The target is GTP pyrophosphokinase from Bacillales.

Target sequence: MATLAKAIALAASAHEGQTDRGGSPYVFHPIRLMLRAVTGEEQIIAVLHDTIEDTSLTLEDLRKEGFSDSVVEAVDSLSRREEEDYDAFILRIKQNPLASRVKILDLLDNIEQTKKKKPSEKTHKRLDKYSRALDTLLT

Starting nanobody (VHH) binder, numbered sequentially along the chain: QLQLVESGGGLVQAGGSLRLSCTASGSTYAMGWFRQGPGKEREFVASIRWGSGITYYVDSVKGRFTISRDNAKNTLYLQMNSLKSEDTAVYYCAAKLFRDPEEFDHWGKGTRVTVSS

In silico complex, binder last:
Amino acid sequence: MATLAKAIALAASAHEGQTDRGGSPYVFHPIRLMLRAVTGEEQIIAVLHDTIEDTSLTLEDLRKEGFSDSVVEAVDSLSRREEEDYDAFILRIKQNPLASRVKILDLLDNIEQTKKKKPSEKTHKRLDKYSRALDTLLT
Amino acid sequence: QLQLVESGGGLVQAGGSLRLSCTASGSTYAMGWFRQGPGKEREFVASIRWGSGITYYVDSVKGRFTISRDNAKNTLYLQMNSLKSEDTAVYYCAAKLFRDPEEFDHWGKGTRVTVSS
């Protein structure tokens, strides 16, 4: 029922005023993921993937907008729980095939954006974390 | 460069209440409160994810302290009720600008809270 255009509009509104490390609008991140996704369902999940974790939107808000159970479940899977260990989070994502494919896109974008920064201990730690997570999801 | 300015500390009797404030000069992913008592290591008290409003508390303050935020004023609050002598500490506002790294990496100068018996 809900369209990709609806998802884009919702994500843009929800991420209003947020910026990335480079000072660009944060919403460029989910848009880049969406443009790399293969199916319309994956595009919707990609553009919405951070809205629960990073904005005031809730899973119930997504249901009320008319997104399918599969979309809502994938976005839920992509949303880290309170005090959840990162490796446990990745293993939980792996149980949902749609969430896994979107998380792979997310990790690839994070790696690409991090490599644009000057090398440091912090960037090396981030790259190691992302690479480990990617290996888990691809096996 | 993000700046964090705390206020609201002071002297209060056990059982009393105090409200701390912290104004941030820019956007953050999360903000929180840490405290350091005399002769002790700095410890986590409470945090809030700025966008979602999801909160987390250390067990020792649950039910007594409430963290909140005012998005329009870019201000973090800590309402401290039922204060105990062990709550005596310098309270630090902390922030992280981004989801990664996991740790808070921006700090205020602190505001002192003294709870007298």
């Amino acid at each position: 029922m809900a369209t990709l255009a609806k998802a884009i509009a919702l994500a843009a509104s929800a991420h209003e005023g947020q910026t990335d490390r480079g000072g660009s609008p944060y919403v460029f991140h989910p848009i880049r993921l969406m443009l790399r996704a293969v199916t319309g369902e994956e595009q919707i999940i990609a553009v919405l993937h951070d809205t629960i974790e990073d904005t005031s939107l809730t899973l119930e808000d997504l249901r009320k907008e008319g997104f399918s159970d599969s979309v809502v479940e994938a976005v839920d899977s992509l949303s880290r729980r309170e005090e959840e260990d990162y490796d446990a989070f990745i293993l939980r994502i792996k149980q949902n095939p749609l969430a896994s494919r979107v998380k792979i896109l997310d990790l690839l974008d994070n790696i690409e954006q991090t490599k644009k920064k000057k090398p440091s201990e912090k960037t090396h730690k981030r790259l190691d974390k992302y690479s480990r997570a990617l290996d888990t999801l691809l096996t | 460069q993000l700046q964090l300015v705390e206020s609201g500390g002071g002297l209060v009797q056990a059982g009393g209440s105090l409200r701390l404030s912290c104004t941030a000069s820019g956007s953050t992913y999360a903000m929180g409160w840490f405290r350091q008592g005399p002769g002790k290591e700095r410890e986590f008290v409470a945090s809030i994810r700025w966008g979602s409003g999801i909160t987390y508390y250390v067990d020792s303050v649950k039910g007594r302290f409430t963290i909140s935020r005012d998005n329009a004023k870019n201000t973090l609050y800590l309402q401290m009720n039922s204060l105990k002598s062990e709550d005596t500490a310098v309270y630090y506002c902390a922030a992280k600008l981004f989801r990664d790294p996991e740790e808070f990496d921006h700090w205020g100068k602190g505001t002192r809270v003294t709870v007298s018996s």

Every structure and change in binding described here is a computed estimate, plausible but never measured.

## Design 1: aspartate at 101

With aspartate in place of the binder's Pro101, predicted binding is stronger than for the starting design. Proline only grazes the target's Arg21, whereas aspartate forms a salt bridge with it, a likely source of the gain.

Other contacts shift too. The binder's Ser47 gains a hydrogen bond to target Glu82, and its Arg99 settles against target Asp50. Binder Arg49 trades a hydrogen bond to the target backbone at Glu53 for one at Arg80, while binder Asp100 loses its backbone hydrogen bond to Arg21 and its salt bridge with target Lys129. Asp101 is carried forward.

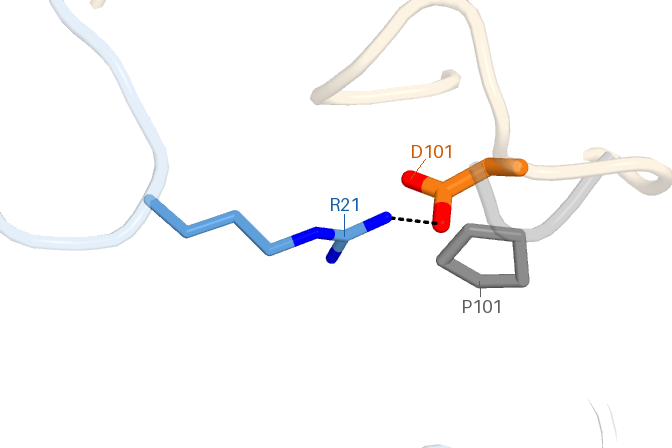
Aspartate (orange) in place of Pro101 (gray), with the target's Arg21 in blue. Each close-up shows one of several predicted models, with close polar atoms joined by dashes; the text goes by what most predictions agree on, which may be fewer bonds.

## Design 2: tryptophan at 102

Tryptophan in place of Glu102 makes predicted binding much weaker than for the best design so far. The glutamate forms salt bridges with the target's Arg80 and Lys129 and also rests against that lysine. A bulky, neutral ring cannot pair with these charges, which probably matters, although the prediction is too uncertain to say where the tryptophan sits. Glu102 stays.

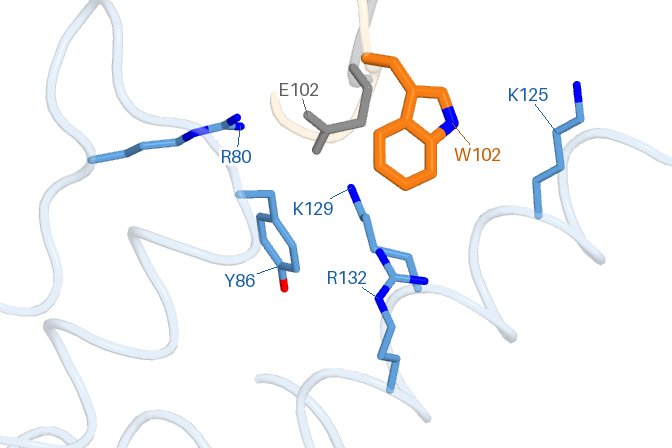
Tryptophan in place of Glu102, with target residues including Arg80, Tyr86 and Lys129.

## Design 3: tyrosine at 102

Predicted binding is far weaker with tyrosine in place of Glu102. Tyrosine has a hydroxyl that can form hydrogen bonds, but this seems a poor substitute for a carboxylate beside the target's Arg80 and Lys129. No reliable arrangement emerges, so the explanation rests on what is removed. The replacement is dropped.

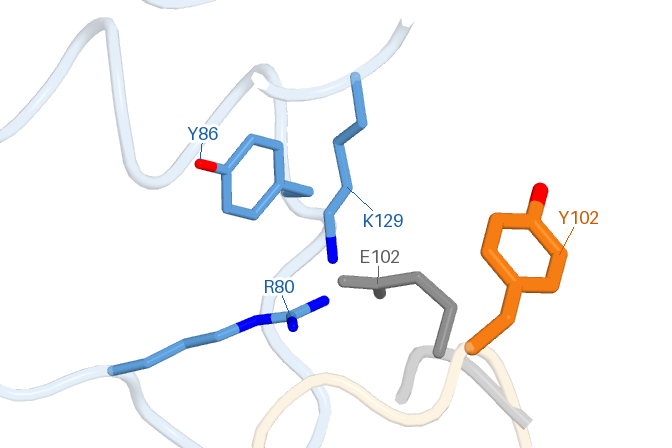
Tyrosine in place of Glu102, with the target's Arg80, Tyr86 and Lys129.

## Design 4: glutamine at 100

Glutamine in place of Asp100 gives much weaker predicted binding. In the best design so far, Asp100 forms a salt bridge with the target's Arg21, a hydrogen bond to its Tyr130 and a backbone hydrogen bond to its Lys129. Glutamine is still polar, but it is longer and uncharged, and either difference could upset this network. Its own contacts cannot be assigned with confidence, and Asp100 is kept.

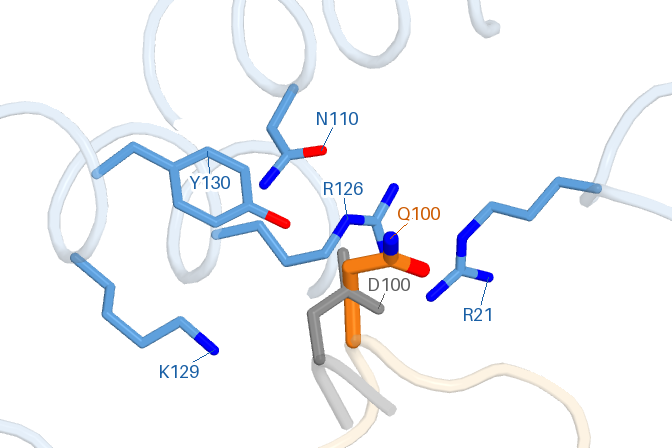
Glutamine in place of Asp100, with target residues including Arg21, Lys129 and Tyr130.

## Design 5: tyrosine at 99

With tyrosine in place of Arg99, predicted binding is far weaker. The arginine reaches an acidic cluster on the target, forming salt bridges with Asp50, Glu53 and Asp54 and lying against the first two. Tyrosine's position is left unresolved. Its large, rigid and mostly nonpolar ring may fit poorly among these carboxylates. Arg99 remains in the best design so far.

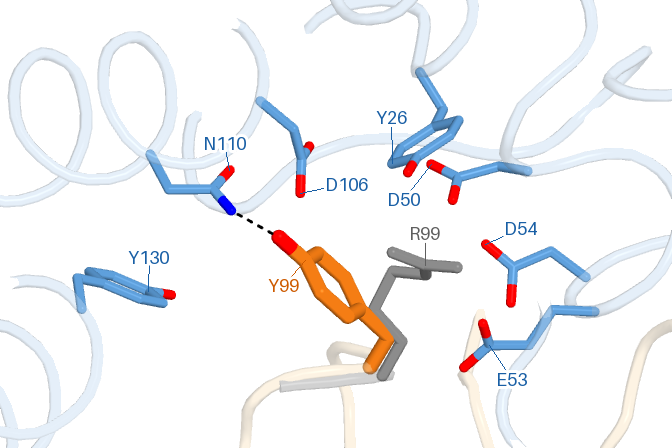
Tyrosine in place of Arg99, with target residues including Asp50, Glu53 and Asp54.

## Design 6: tyrosine at 101

Tyrosine in place of Asp101 leaves predicted binding much weaker. The replacement removes the charge that pairs with the target's Arg21, and the model offers no dependable placement for the ring. Aspartate outperforms both proline and tyrosine here, which suggests that a small acid best suits the neighbouring arginine. Asp101 stays.

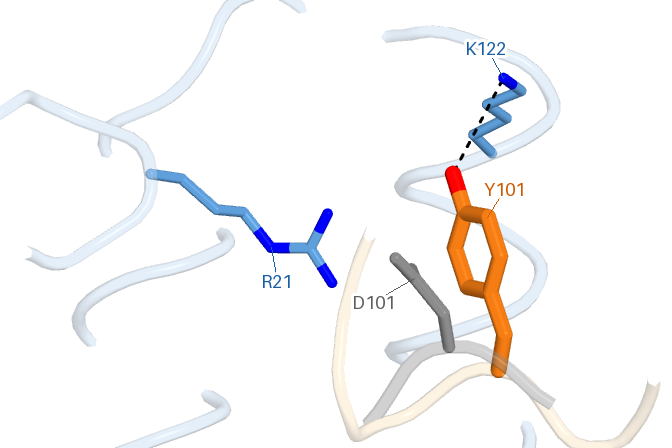
Tyrosine in place of Asp101, with the target's Arg21 and Lys122.

## Design 7: phenylalanine at 100

For phenylalanine in place of Asp100, predicted binding is far weaker. This side chain can supply neither the salt bridge to the target's Arg21 nor the hydrogen bond to its Tyr130, and where it would lie is uncertain. Since polar glutamine also fares badly, the position appears to need aspartate's charge, its short reach or both. The design is set aside.

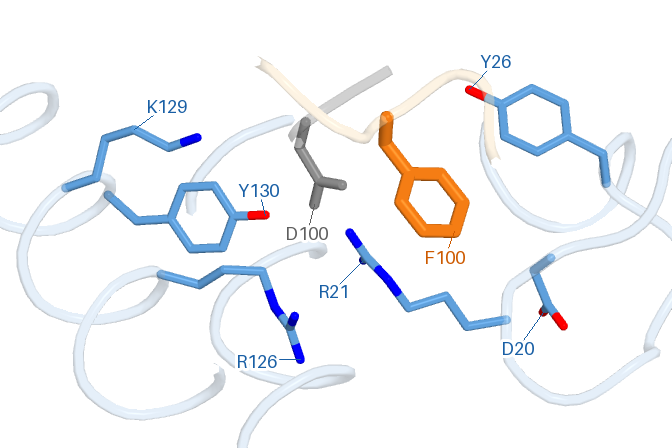
Phenylalanine in place of Asp100, with target residues including Arg21, Arg126, Lys129 and Tyr130.

## Design 8: serine at 54

Serine in place of the binder's Ile54 makes predicted binding stronger. Isoleucine hardly meets the target's Glu82, while serine forms a hydrogen bond with it. The binder's Ser47 loses its own hydrogen bond to that glutamate, so Glu82 in effect changes partners. A small hydroxyl group plausibly suits this charged loop residue better than a branched hydrocarbon does. Ser54 joins Asp101 in the best design so far.

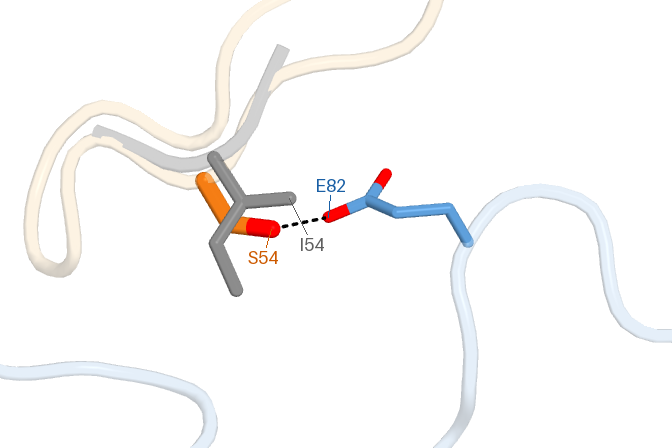
Serine in place of Ile54, with the target's Glu82.

## Design 9: leucine at 98

With leucine in place of Phe98, predicted binding is much weaker. The phenylalanine lies against Asp20 and Arg21 in a target loop, but leucine keeps only the contact with Arg21. The binder's Asp100 also loses a salt bridge that it makes with target Arg126 in the best design so far. Hydrophobicity alone seems insufficient, and the broad, flat ring may cover the loop better. Phe98 is retained.

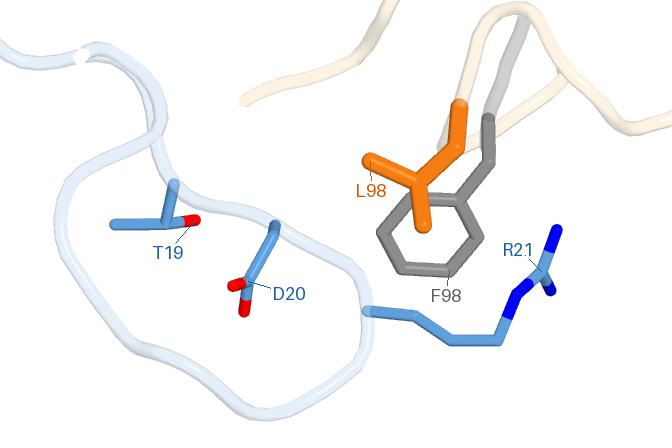
Leucine in place of Phe98, with the target's Thr19, Asp20 and Arg21.

## Design 10: tyrosine at 102, alongside Ser54

Tyrosine in place of Glu102, now in the binder carrying Ser54, again gives far weaker predicted binding. This time the ring can be located: it leans on the target's Lys125, and the salt bridges to target Arg80 and Lys129 are gone. The binder's Phe98 also loses contact with target Asp20. The new packing apparently cannot repay the lost charge pairing, so Glu102 stays.

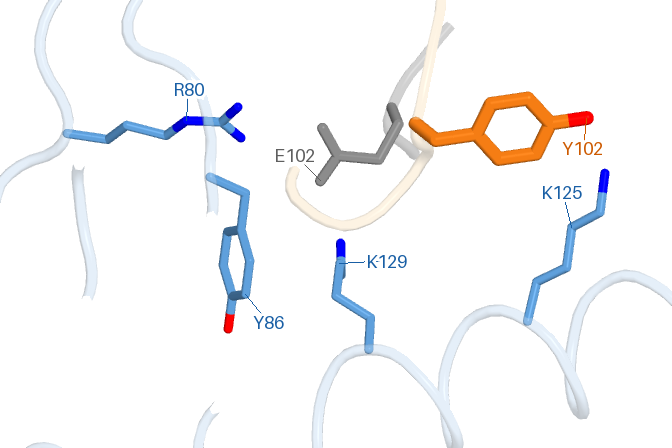
Tyrosine in place of Glu102, with the target's Arg80, Tyr86, Lys125 and Lys129.

## Design 11: arginine at 98

Arginine in place of Phe98 makes predicted binding much weaker. Like phenylalanine, it rests against the target's Asp20 and Arg21, so the local contacts do not explain the drop. Elsewhere, binder Ser54 loses its hydrogen bond to target Glu82. A positive charge beside Arg21 may be unfavorable, and together with the leucine result this suggests a preference for the aromatic ring. Phe98 is kept.

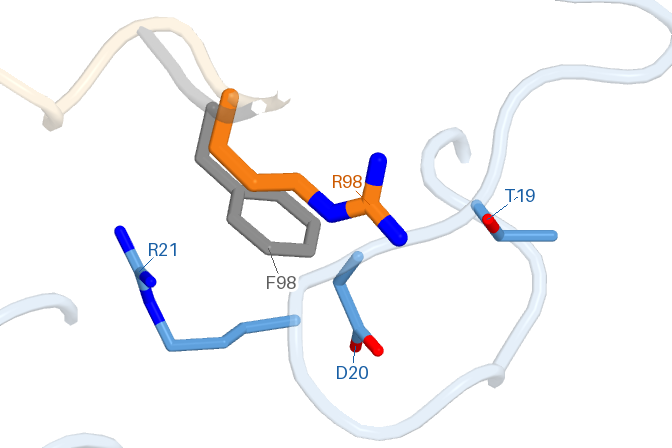
Arginine in place of Phe98, with the target's Thr19, Asp20 and Arg21.

## Design 12: lysine at 105

With lysine in place of Asp105, predicted binding is weaker. The aspartate forms a salt bridge with the target's Lys122, whereas lysine finds no lasting partner on the target. Binder Glu102 also stops resting against target Lys129. Reversing the charge removes an attraction and may turn the side chain away from Lys122. The replacement is not carried forward.

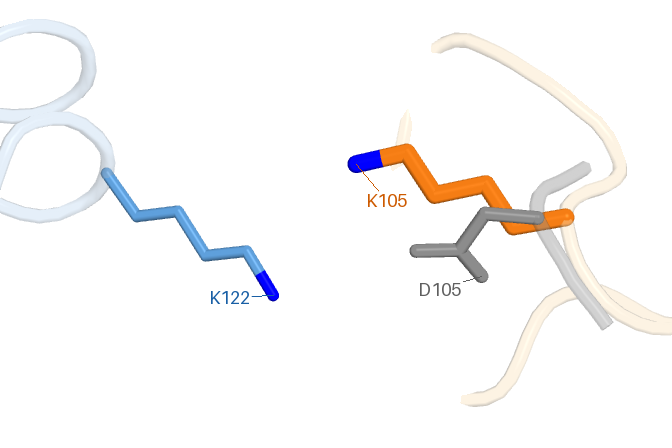
Lysine in place of Asp105, with the target's Lys122.

## Design 13: tyrosine at 54

Tyrosine in place of the binder's Ser54 leads to far weaker predicted binding. The ring presses against the target's Glu82 but does not reproduce serine's hydrogen bond. Packing is also lost between binder Arg49 and Glu82, and between binder Arg99 and target Asp50. With serine ahead of both isoleucine and tyrosine, the position seems to favor a hydroxyl held close to the backbone. Ser54 stays.

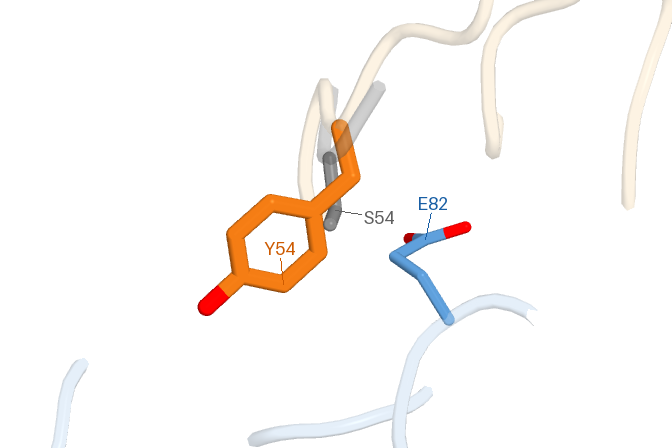
Tyrosine in place of Ser54, with the target's Glu82.

## Design 14: proline at 105

For proline in place of Asp105, predicted binding is much weaker. The salt bridge to the target's Lys122 disappears, and proline makes no consistent contact in return. Binder Asp100 loses its backbone hydrogen bond to target Lys129, while binder Glu102 loses both its packing with that lysine and its salt bridge with target Arg80. Proline restricts the backbone and may distort the binding loop, which could explain why it costs more than lysine. Asp105 is retained.

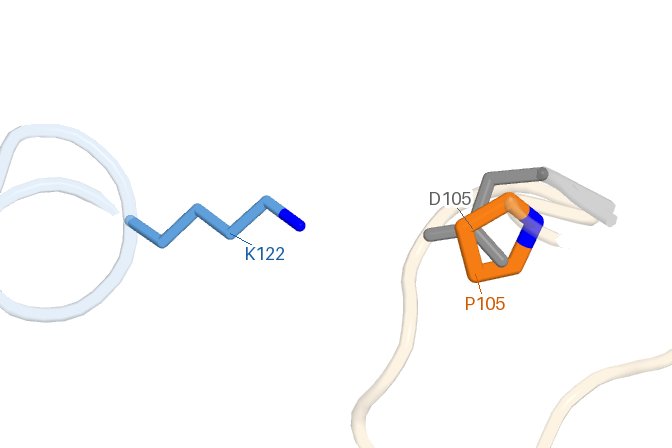
Proline in place of Asp105, with the target's Lys122.

## Design 15: arginine at 102

Arginine in place of Glu102 leaves predicted binding far weaker. A positive side chain replaces the acid that pairs with the target's Arg80 and Lys129. Repulsion is plausible, though the modelled geometry is too doubtful to show it. Tryptophan, tyrosine and arginine all lack the negative charge, which is the simplest explanation for their shared outcome. Glu102 stays.

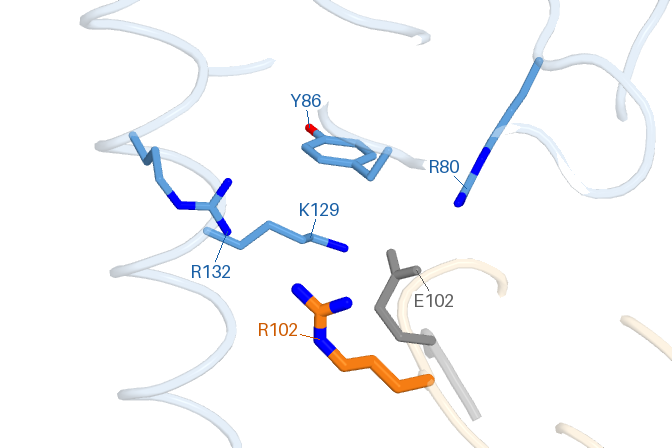
Arginine in place of Glu102, with the target's Arg80, Tyr86, Lys129 and Arg132.

## Design 16: histidine at 99

With histidine in place of Arg99, predicted binding is stronger. Before the replacement, arginine forms salt bridges with the target's Asp50, Glu53 and Asp54, lies against Asp50 and makes a hydrogen bond to target Tyr26. Histidine instead nestles against Glu53 and Asp54 and forms a hydrogen bond with Asp54. Binder Asp100 also loses its salt bridge with target Arg126.

The contacts alone do not explain a gain that comes with the loss of these salt bridges. A compact polar ring may fit here more easily than the larger tyrosine, while giving up less freedom of movement on binding than arginine. His99 is carried forward.

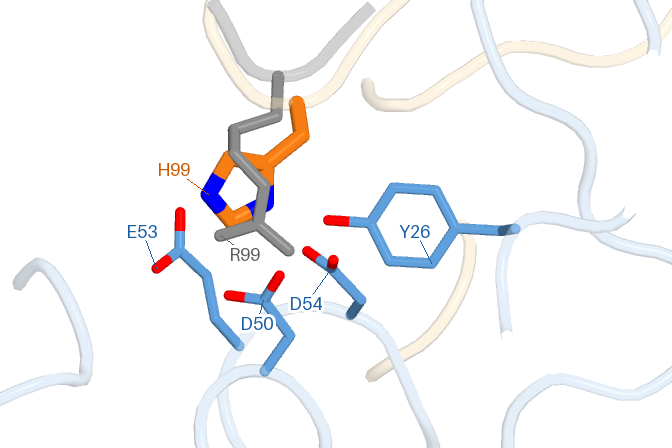
Histidine in place of Arg99, with the target's Tyr26, Asp50, Glu53 and Asp54.

## The final design

The best design overall has serine in place of Ile54, histidine in place of Arg99 and aspartate in place of Pro101. Its predicted binding is much stronger than that of the starting design, and its interface is modelled with moderate confidence.

Final sequence: QLQLVESGGGLVQAGGSLRLSCTASGSTYAMGWFRQGPGKEREFVASIRWGSGSTYYVDSVKGRFTISRDNAKNTLYLQMNSLKSEDTAVYYCAAKLFHDDEEFDHWGKGTRVTVSS

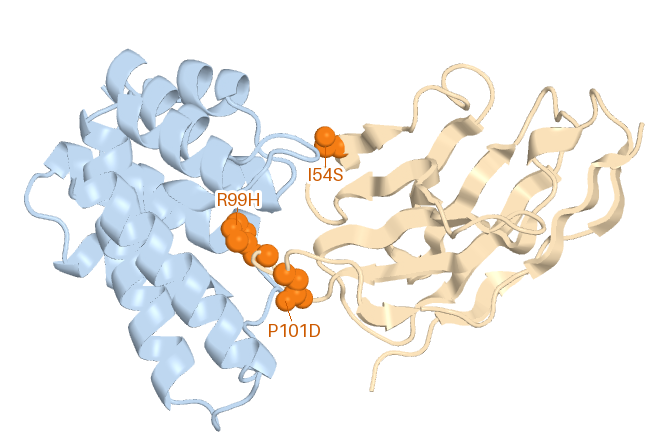
The whole final complex, with the target in pale blue, the binder in pale orange and the binder's Ser54, His99 and Asp101 side chains as orange spheres.

## What this target wants from a binder

The predictions favor a run of acidic side chains in the nanobody's third binding loop, facing the target's basic residues. Binder Asp101 pairs with target Arg21, Glu102 with target Arg80 and Lys129, and Asp105 with target Lys122, while Asp100 forms hydrogen bonds with target Lys129 and Tyr130. Just before this run, they favor an aromatic phenylalanine at 98 against the target's Asp20 and Arg21, and a compact, polar histidine at 99 against its Glu53 and Asp54.

Outside that loop, a small hydrogen-bonding serine at binder position 54 suits target Glu82. The binder's Arg49 and Tyr56 also engage Glu82, and its Tyr29 meets target Glu53 and Asp54, but no design tests alternatives at these positions.

The predictions argue against removing or reversing the negative charges at 100, 101, 102 and 105, and against proline at 105, leucine or arginine at 98, and tyrosine at 54 or 99.